Researcher: The target is a (2Fe-2S) ferredoxin domain-containing protein from Cyanophyceae: MVSSQLPAGRVVLICQNTACRKAGAAAVATAFEATLQAAAIPEVTLQRCRCLGQCGNGPMVLVLPEQIWYHRVAVDQVVAIVESHLQHGVPVQAWLYRKFHPASGHRSRNR

The starting binder is a nanobody: QVQLQESGGGLVQPGGSLRLSCAASGTIVSENVMGWYRQAPGKERELVASILTNGMKVYAESVEGRFTISRDNVKNTLYLQMNSLKPEDTAMYYCRDYDRRSWGQGTQVTVSS

Predicted complex (target, then binder):
């Protein structure tokens, strides 16, 4: 194995636990697969995973290594996440899971 | 220079256990997203488990509670405890440091009887 040739890209994790599947996670995973293939982004892989511990907030999507969490992801959000975050490196701020990505509202930057 | 050295693989009967180790140098395992991957002959490399910087653990569905990822921050070492091993777990297992874009050279796990 030549380690210098190994993929070094991002991994998109999508929870397929029962609660997330009832919220539509299977369809979301399918949409990510199709969108990533169409965009031909060679350094991004999709992986289905077990529960991420965030029951009731699904479908949950986690992007590694940035550790960016999206919650309640719907199929119609997938294209924007792929294009903005995965293709251009800009997470979609409005859809972040604020439990792990607090808004700056606790800081009064405009004083 | 990041170096990741896996060990602990071997031949084991179905139902057995192994613990894999990944000794790291040139990087600090507690500061990065770390993971274990595996690759069986003729298949793509797939995620087995990851551990986030805050200690949260992620597992592939295929390991179904049989594997546990952990780290020892004093020894700067990542572990994978593998229980209830099945023939389909046979693969080369790799340690990954996501942030440093680094992989180990792998350790072979063979489950057969």
């Amino acid at each position: 194995m030549v380690s210098s040739q190994l993929p070094a890209g991002r991994v998109v994790l999508i929870c397929q636990n029962t609660a997330c599947r009832k919220a539509g996670a299977a369809a979301v995973a399918t949409a990510f697969e199709a969108t990533l293939q169409a965009a031909a982004i060679p350094e991004v892989t999709l992986q289905r995973c077990r529960c991420l511990g965030q029951c009731g907030n699904g479908p949950m999507v986690l992007v590694l290594p940035e550790q960016i969490w999206y919650h309640r992801v719907a199929v119609d959000q997938v294209v924007a996440i792929v294009e903005s975050h995965l293709q251009h490196g800009v997470p979609v701020q409005a859809w972040l899971y604020r439990k792990f990505h607090p808004a700056s509202g606790h800081r009064s930057r405009n004083r | 220079q990041v170096q990741l050295q896996e060990s602990g693989g071997g031949l084991v009967q179905p139902g057995g256990s192994l613990r894999l180790s990944c000794a790291a140098s040139g990087t600090i395992v507690s500061e990065n997203v770390m993971g274990w991957y595996r690759q069986a002959p003729g298949k793509e490399r797939e995620l087995v488990a990851s551990i986030l910087t805050n200690g949260m653990k992620v597992y592939a569905e295929s390991v179904e509670g049989r594997f546990t990822i952990s780290r020892d921050n004093v020894k700067n070492t990542l572990y994978l405890q593998m229980n209830s091993l099945k023939p389909e777990d046979t693969a080369m297992y790799y340690c990954r440091d996501y942030d440093r874009r680094s992989w180990g050279q792998g350790t072979q796990v063979t489950v057969s009887s």

Where do they meet?

Modeller: All structures and outcomes here are computed predictions, and none is measured. Numbering runs sequentially along each chain, without an antibody scheme. The binder's CDR loops cover a largely hydrophobic target surface, including strand residues Val11, Leu13, Leu62 and Leu64 and loop residue Pro65. The target's Gln47, Arg50 and Gln67 offer polar partners. Each mutant is built on and compared with the reference, the best design so far.

Researcher: In CDR2, Tyr59 makes a backbone-to-backbone hydrogen bond with target Arg50. Is valine in place of Tyr59 worth pursuing?

Modeller: No, predicted binding is far worse. The mutant cannot be placed reliably on the target. Valine retains the same backbone groups, so that bond alone doesn't explain the loss.

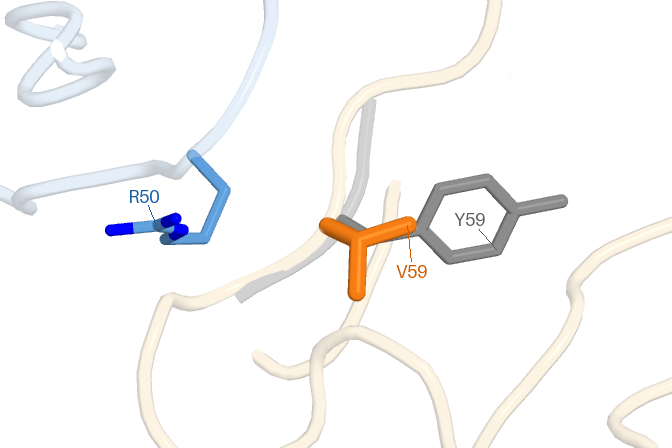
Valine (new, orange) in place of binder Tyr59 (old, gray), with target Arg50 (blue). Only one of the repeated predictions is pictured each time, with dashes for its possible hydrogen bonds; the text goes by what most predictions agree on, which may be fewer bonds.

Researcher: The binder's Leu52, also in CDR2, rests against target Leu62 and Leu64. In which direction does phenylalanine in its place push binding?

Modeller: Steeply downward, in the prediction. No dependable arrangement emerges, perhaps because the ring is too bulky for the space leucine fills.

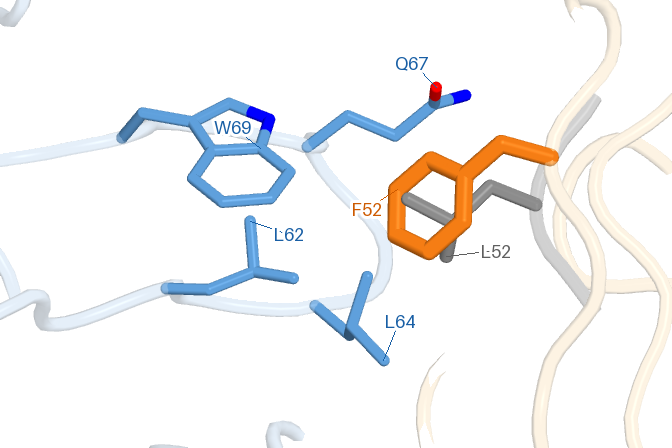
Phenylalanine in place of binder Leu52, with target Leu62, Leu64, Gln67 and Trp69.

Researcher: I'm thinking about tyrosine in place of Val33, the CDR1 residue touching target Leu64, Pro65 and Gln67. Worth it?

Modeller: Probably not; binding is predicted to fall. Tyrosine hydrogen-bonds to the backbone of target Pro65 but leaves Leu64. The binder shifts, gaining contact with target Arg48 while losing Gln47 and Leu62, which suggests the ring needs more room.

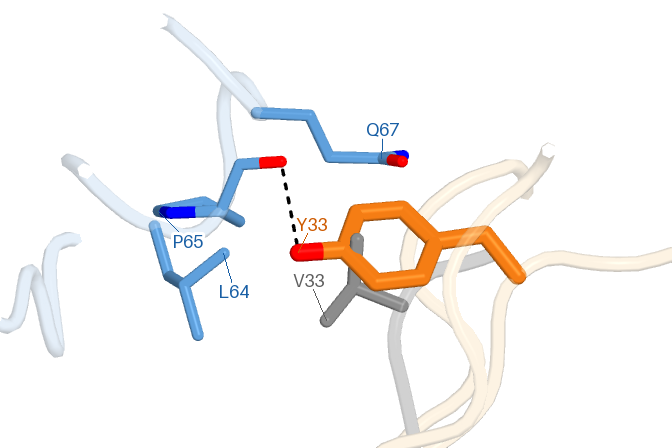
Tyrosine in place of binder Val33, with target Leu64, Pro65 and Gln67.

Researcher: In CDR3, Asp99 only grazes target Pro65. With asparagine in its place, does the binder hold on more tightly?

Modeller: Seemingly yes; the predicted grip improves, and this becomes the reference. Asparagine also just grazes Pro65, while binder Trp103 gains contact with target Pro7. Removing a negative charge may help, but the contacts offer no clear explanation.

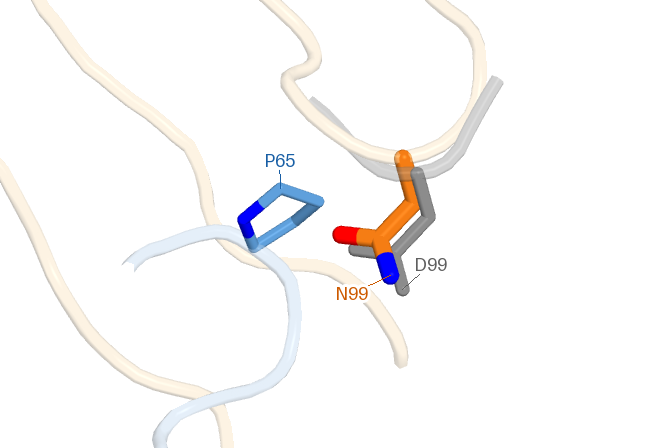
Asparagine in place of binder Asp99, with target Pro65.

Researcher: Val58 in CDR2 sits against the target's Leu13, Cys49 and Leu52. Is isoleucine in its place worth pursuing?

Modeller: Not for binding, which is predicted to stay about the same. Isoleucine keeps those partners, and binder Tyr37 meets target Gln47. The extra carbon seems merely tolerated, so valine stays.

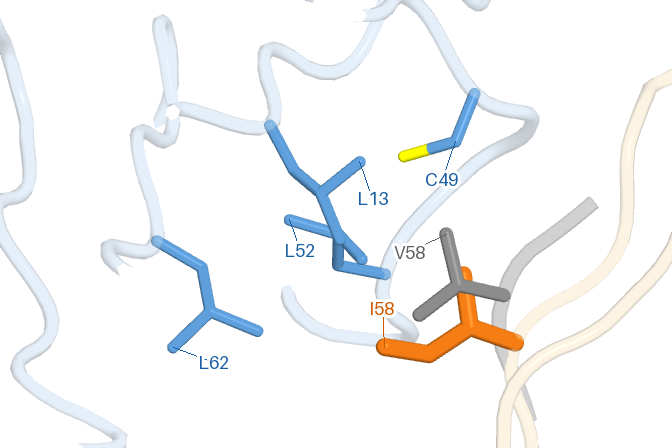
Isoleucine in place of binder Val58, with target Leu13, Cys49, Leu52 and Leu62.

Researcher: Thr53 in CDR2 lies against target Gln67, hydrogen-bonding to it through both backbone and side chain. Which way does leucine in place of Thr53 push binding?

Modeller: Sharply downward, as modelled. The binder's placement becomes uncertain. Leucine is larger and lacks a hydroxyl, so it probably disrupts that close polar pairing.

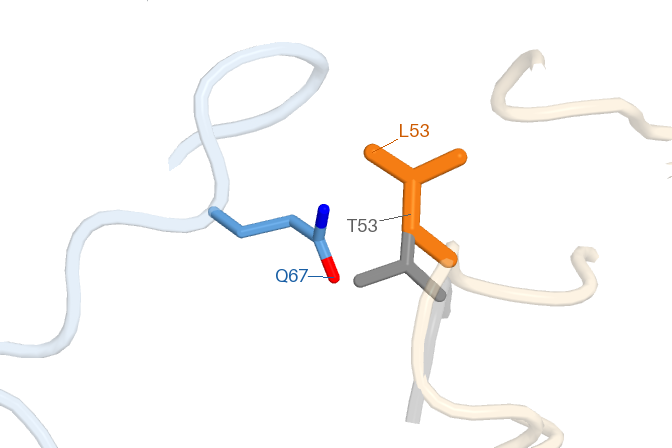
Leucine in place of binder Thr53, with target Gln67.

Researcher: What about leucine in place of Tyr98, which reaches from CDR3 to target Val11, Leu64 and Pro65? Worth it?

Modeller: Probably, yes. A gain is predicted, and leucine joins Asn99 in the reference. It keeps target Leu64 and Pro65 but gives up Val11. Binder Glu61 gains a backbone hydrogen bond with target Arg48, while binder Leu52 and Arg96 lose target Leu62 and Gly9, respectively. Leucine may fit this nonpolar patch more comfortably than a large ring.

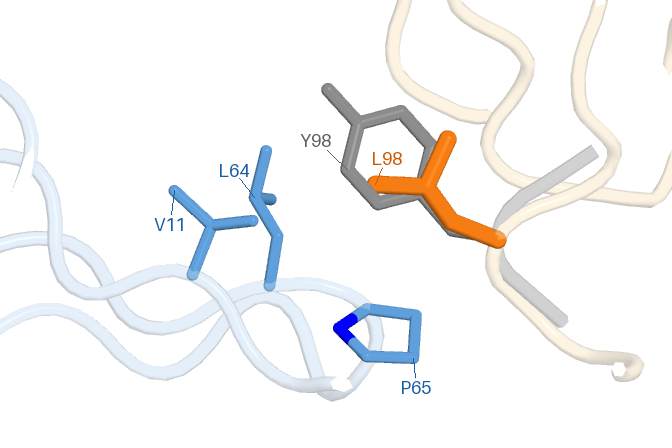
Leucine in place of binder Tyr98, with target Val11, Leu64 and Pro65.

Researcher: Binder Leu52 now leans on target Leu64 alone. Does valine in its place tighten the hold?

Modeller: Seemingly not; the modelled grip loosens greatly. Valine touches target Gln67 instead, and binder Thr53 loses its backbone bond and packing there, although binder Glu61 gains a salt bridge with target Arg21. Valine may be too short where phenylalanine is too bulky.

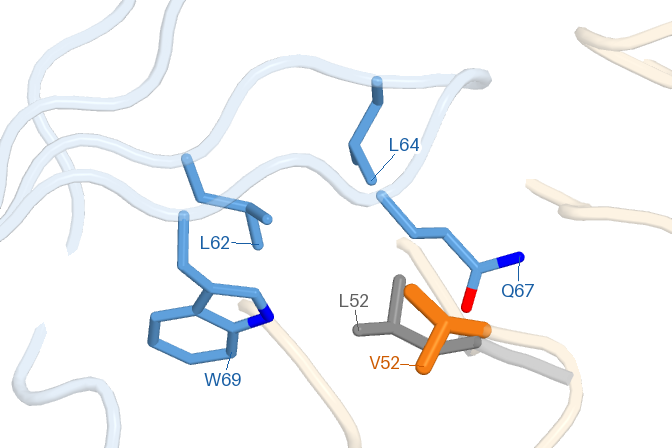
Valine in place of binder Leu52, with target Leu62, Leu64, Gln67 and Trp69.

Researcher: Take leucine in place of Ile28 in CDR1, together with glycine in place of Arg101 in CDR3. Ile28 has no lasting target contact, and Arg101 touches target Ala8. Is the pair worth pursuing?

Modeller: Not for binding; the prediction is essentially unchanged, and neither is kept. Leu28 stays off the target and glycine only brushes Ala8, suggesting neither side chain is essential.

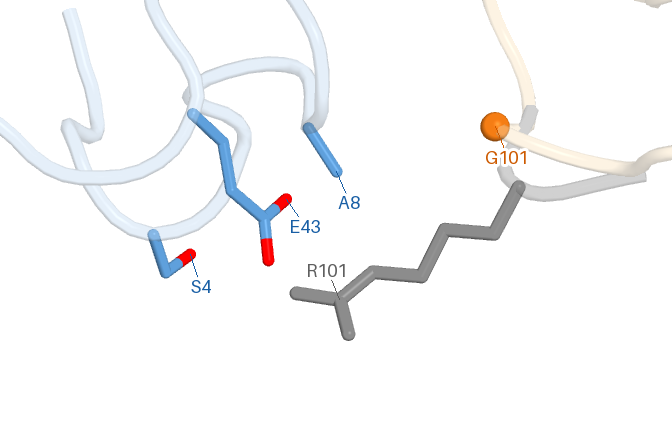
Glycine in place of binder Arg101, with target Ser4, Ala8 and Glu43.

Researcher: Arg100 in CDR3 has no consistent partner on the target. Where does lysine in its place push binding?

Modeller: Nowhere much, by prediction, so arginine stays. Lysine likewise finds no partner, though binder Glu61 gains a salt bridge with target Arg21. Keeping the charge outside the contact surface probably alters little.

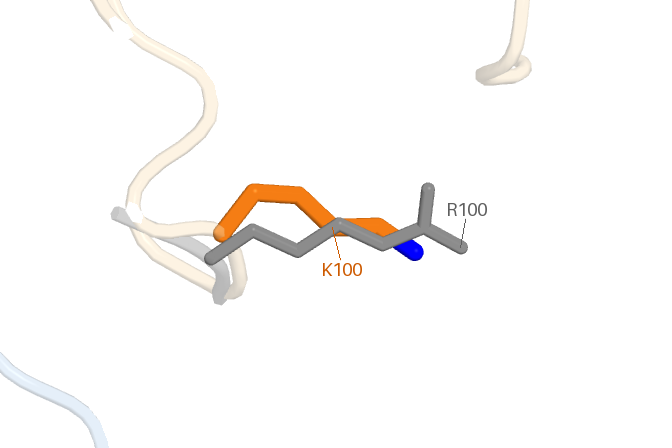
Lysine in place of binder Arg100, with no target residue near enough to draw.

Researcher: Consider isoleucine in place of binder Val33, against target Leu64, Pro65 and Gln67. Worth it?

Modeller: Probably not; a large fall is predicted. Isoleucine loses target Leu64, and binder Thr53 loses its backbone bond and packing with Gln67. As with tyrosine, extra bulk appears to unseat this region.

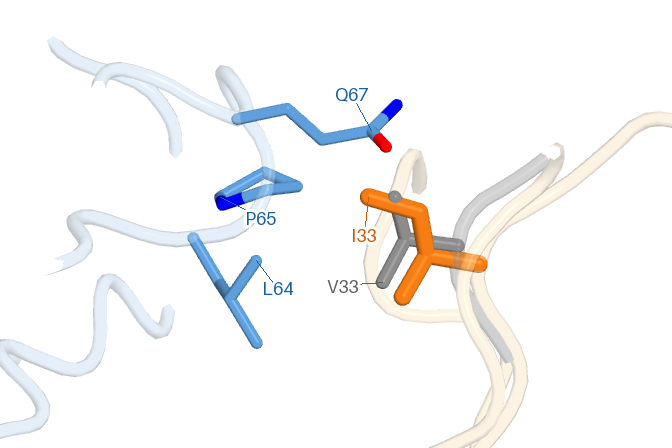
Isoleucine in place of binder Val33, with target Leu64, Pro65 and Gln67.

Researcher: Asn54 in CDR2 only skims target Gln67. Does a mutant with serine in its place hold more tightly?

Modeller: Seemingly not; the computed grip stays similar, and the reference stands. Serine's contact is equally faint, while binder Glu61 settles against target Arg48. Position 54 looks peripheral.

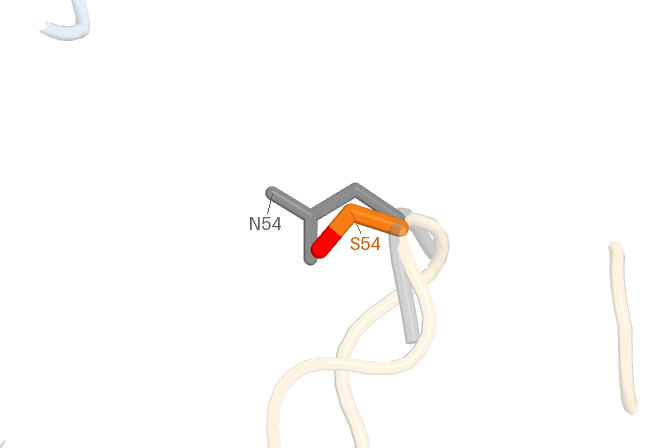
Serine in place of binder Asn54, with no target residue near enough to draw.

Researcher: Ser50 in CDR2 has marginal contact with target Leu64. Is leucine in place of Ser50 worth pursuing?

Modeller: No, it is predicted to bind far worse. Leucine reaches target Leu13, and binder Glu64 meets target Arg50. However, binder Leu47, Tyr59 and Glu61 lose their backbone hydrogen bonds to target Gln47, Arg50 and Arg48, respectively. The larger side chain may wedge the chains apart.

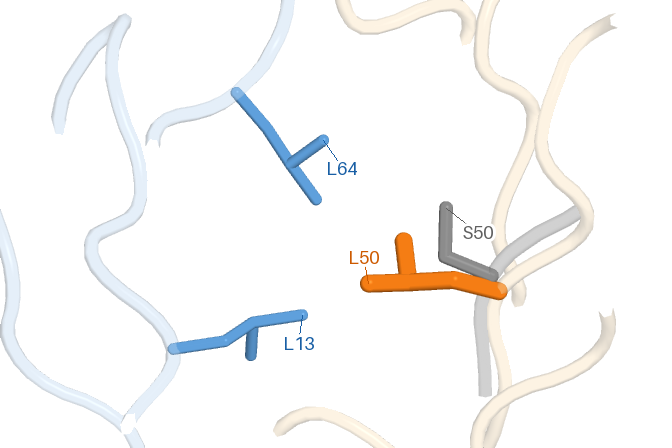
Leucine in place of binder Ser50, with target Leu13 and Leu64.

Researcher: Binder Asn99 lightly brushes target Pro7 and Pro65. In which direction does arginine in its place move binding?

Modeller: Predicted binding stays roughly put, so asparagine remains. Arginine lies more fully against Pro65, and binder Glu61 against target Arg48, but these added contacts apparently contribute little.

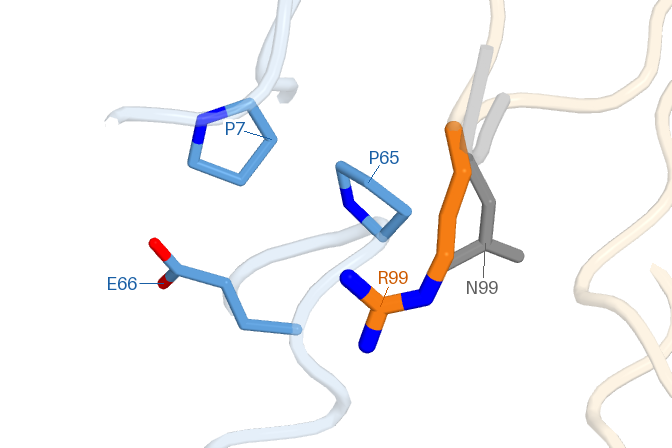
Arginine in place of binder Asn99, with target Pro7, Pro65 and Glu66.

Researcher: Suppose the binder has lysine in place of Leu52 and histidine in place of Tyr59. The old residues meet target Leu64 and the Arg50 backbone, respectively. Worth it?

Modeller: Probably not; binding is expected to drop steeply. No trustworthy bound arrangement appears. Putting a charge against a hydrophobic patch is a plausible cause, but the substitutions' effects cannot be separated.

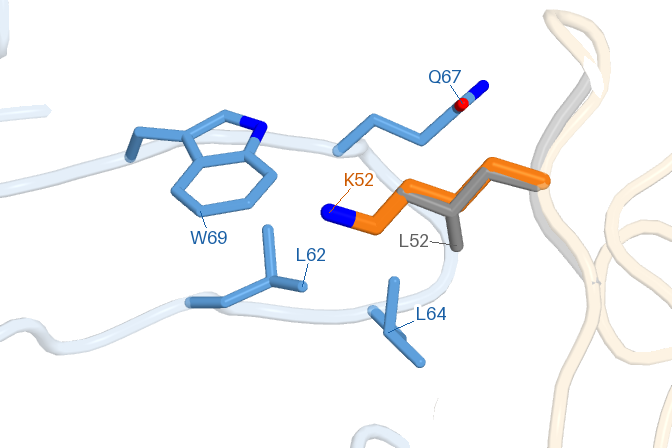
Lysine in place of binder Leu52, laid onto the reference's pose, with target Leu62, Leu64, Gln67 and Trp69.

Researcher: Does asparagine in place of binder Tyr59, the backbone partner of target Arg50, give a tighter hold?

Modeller: Seemingly not; the predicted grip loosens. Asparagine only grazes target Cys49 and Arg50. Binder Glu61 trades its backbone bond with target Arg48 for simple packing, and binder Glu64 meets Arg50. The side chain at 59 evidently matters, perhaps by influencing how the backbones align.

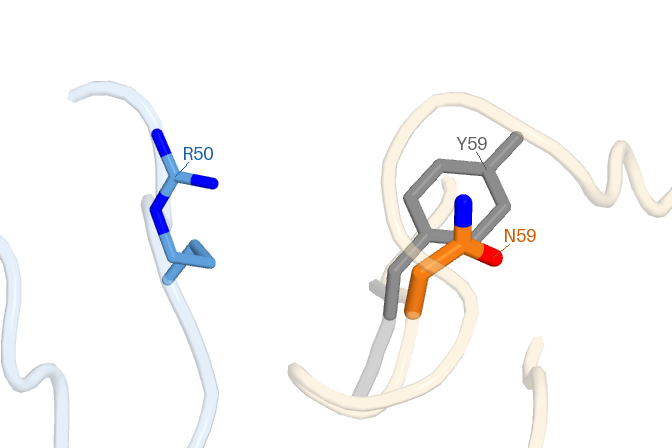
Asparagine in place of binder Tyr59, with target Arg50.

Researcher: Binder Leu98 covers target Leu64 and Pro65. Is valine in its place worth pursuing?

Modeller: No, computed binding is far worse. Valine retains only Pro65, probably because it is too short to reach Leu64.

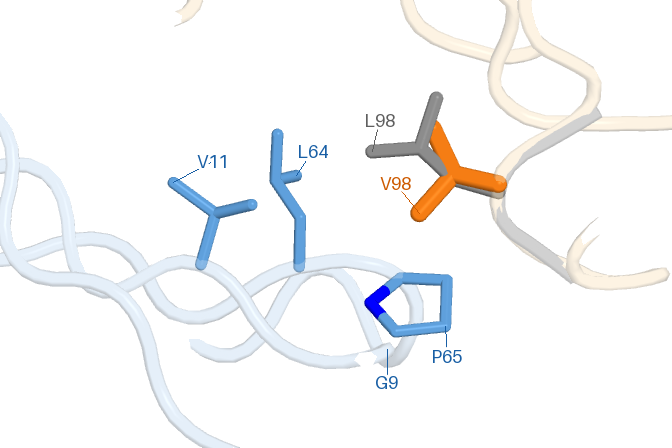
Valine in place of binder Leu98, with target Gly9, Val11, Leu64 and Pro65.

Researcher: Binder Val58 touches target Leu13, Cys49 and Leu52, while binder Tyr59 pairs with the backbone of target Arg50. Which way does binding go with threonine in place of Val58 and aspartate in place of Tyr59?

Modeller: Upward, in the prediction, and both enter the reference. Threonine keeps target Leu13 and Leu52. Aspartate preserves the backbone bond, lies against Arg50 and forms a salt bridge with it. Binder Glu46 hydrogen-bonds to target Gln47 as binder Leu47 loses its bond there and meets target Val11, and binder Leu52 regains target Leu62. Charge pairing could explain the contrast with neutral asparagine, but neither substitution appears alone, so the credit belongs to the pair.

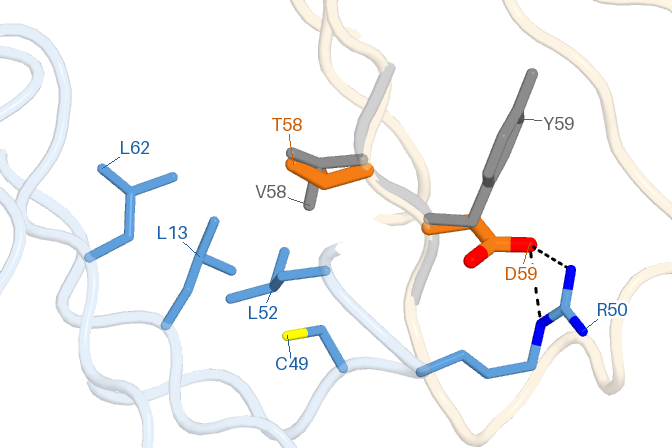
Threonine in place of binder Val58 and aspartate in place of Tyr59, with target Leu13, Cys49, Arg50, Leu52 and Leu62.

Researcher: Which design is best overall?

Modeller: That one, carrying Thr58, Asp59, Leu98 and Asn99. Its predicted binding is far better than the starting binder's, and its interface is confidently modelled: QVQLQESGGGLVQPGGSLRLSCAASGTIVSENVMGWYRQAPGKERELVASILTNGMKTDAESVEGRFTISRDNVKNTLYLQMNSLKPEDTAMYYCRDLNRRSWGQGTQVTVSS

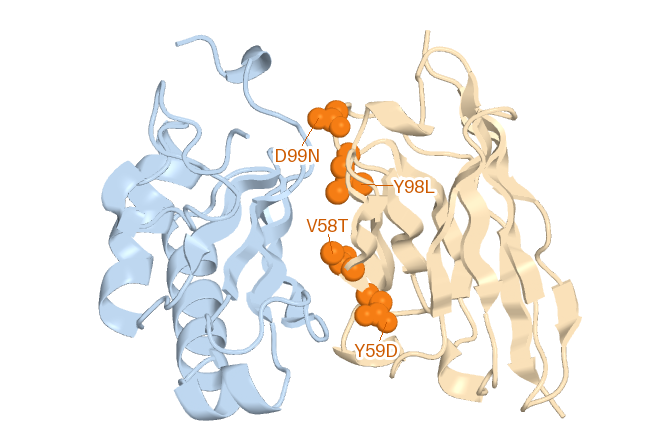
The whole final complex, with the target pale blue, the binder pale orange and side chains that differ from the start as orange spheres.

Researcher: So what does this target want from a binder?

Modeller: The predictions favor closely sized aliphatic side chains around target Leu64 and Pro65: valine at binder position 33 and leucines at 52 and 98. They also favor binder Thr53 hydrogen-bonding to target Gln67, and the backbones of binder residues 59 and 61 pairing with target Arg50 and Arg48.

Aspartate at 59, facing target Arg50, is favored together with threonine at 58, a position that also accepts valine or isoleucine. In the final model, binder Met56 covers target Trp69 and Phe100, and binder Glu61 forms a salt bridge with target Arg21, though no mutant tests either.

The predictions argue against enlarging binder residues 33 or 50, resizing Leu52, shortening Leu98, putting leucine at 53, or putting valine or asparagine at 59. Asparagine or arginine appears preferable to aspartate at 99, while the substitutions at 28, 54, 100 and 101 leave expected binding about the same.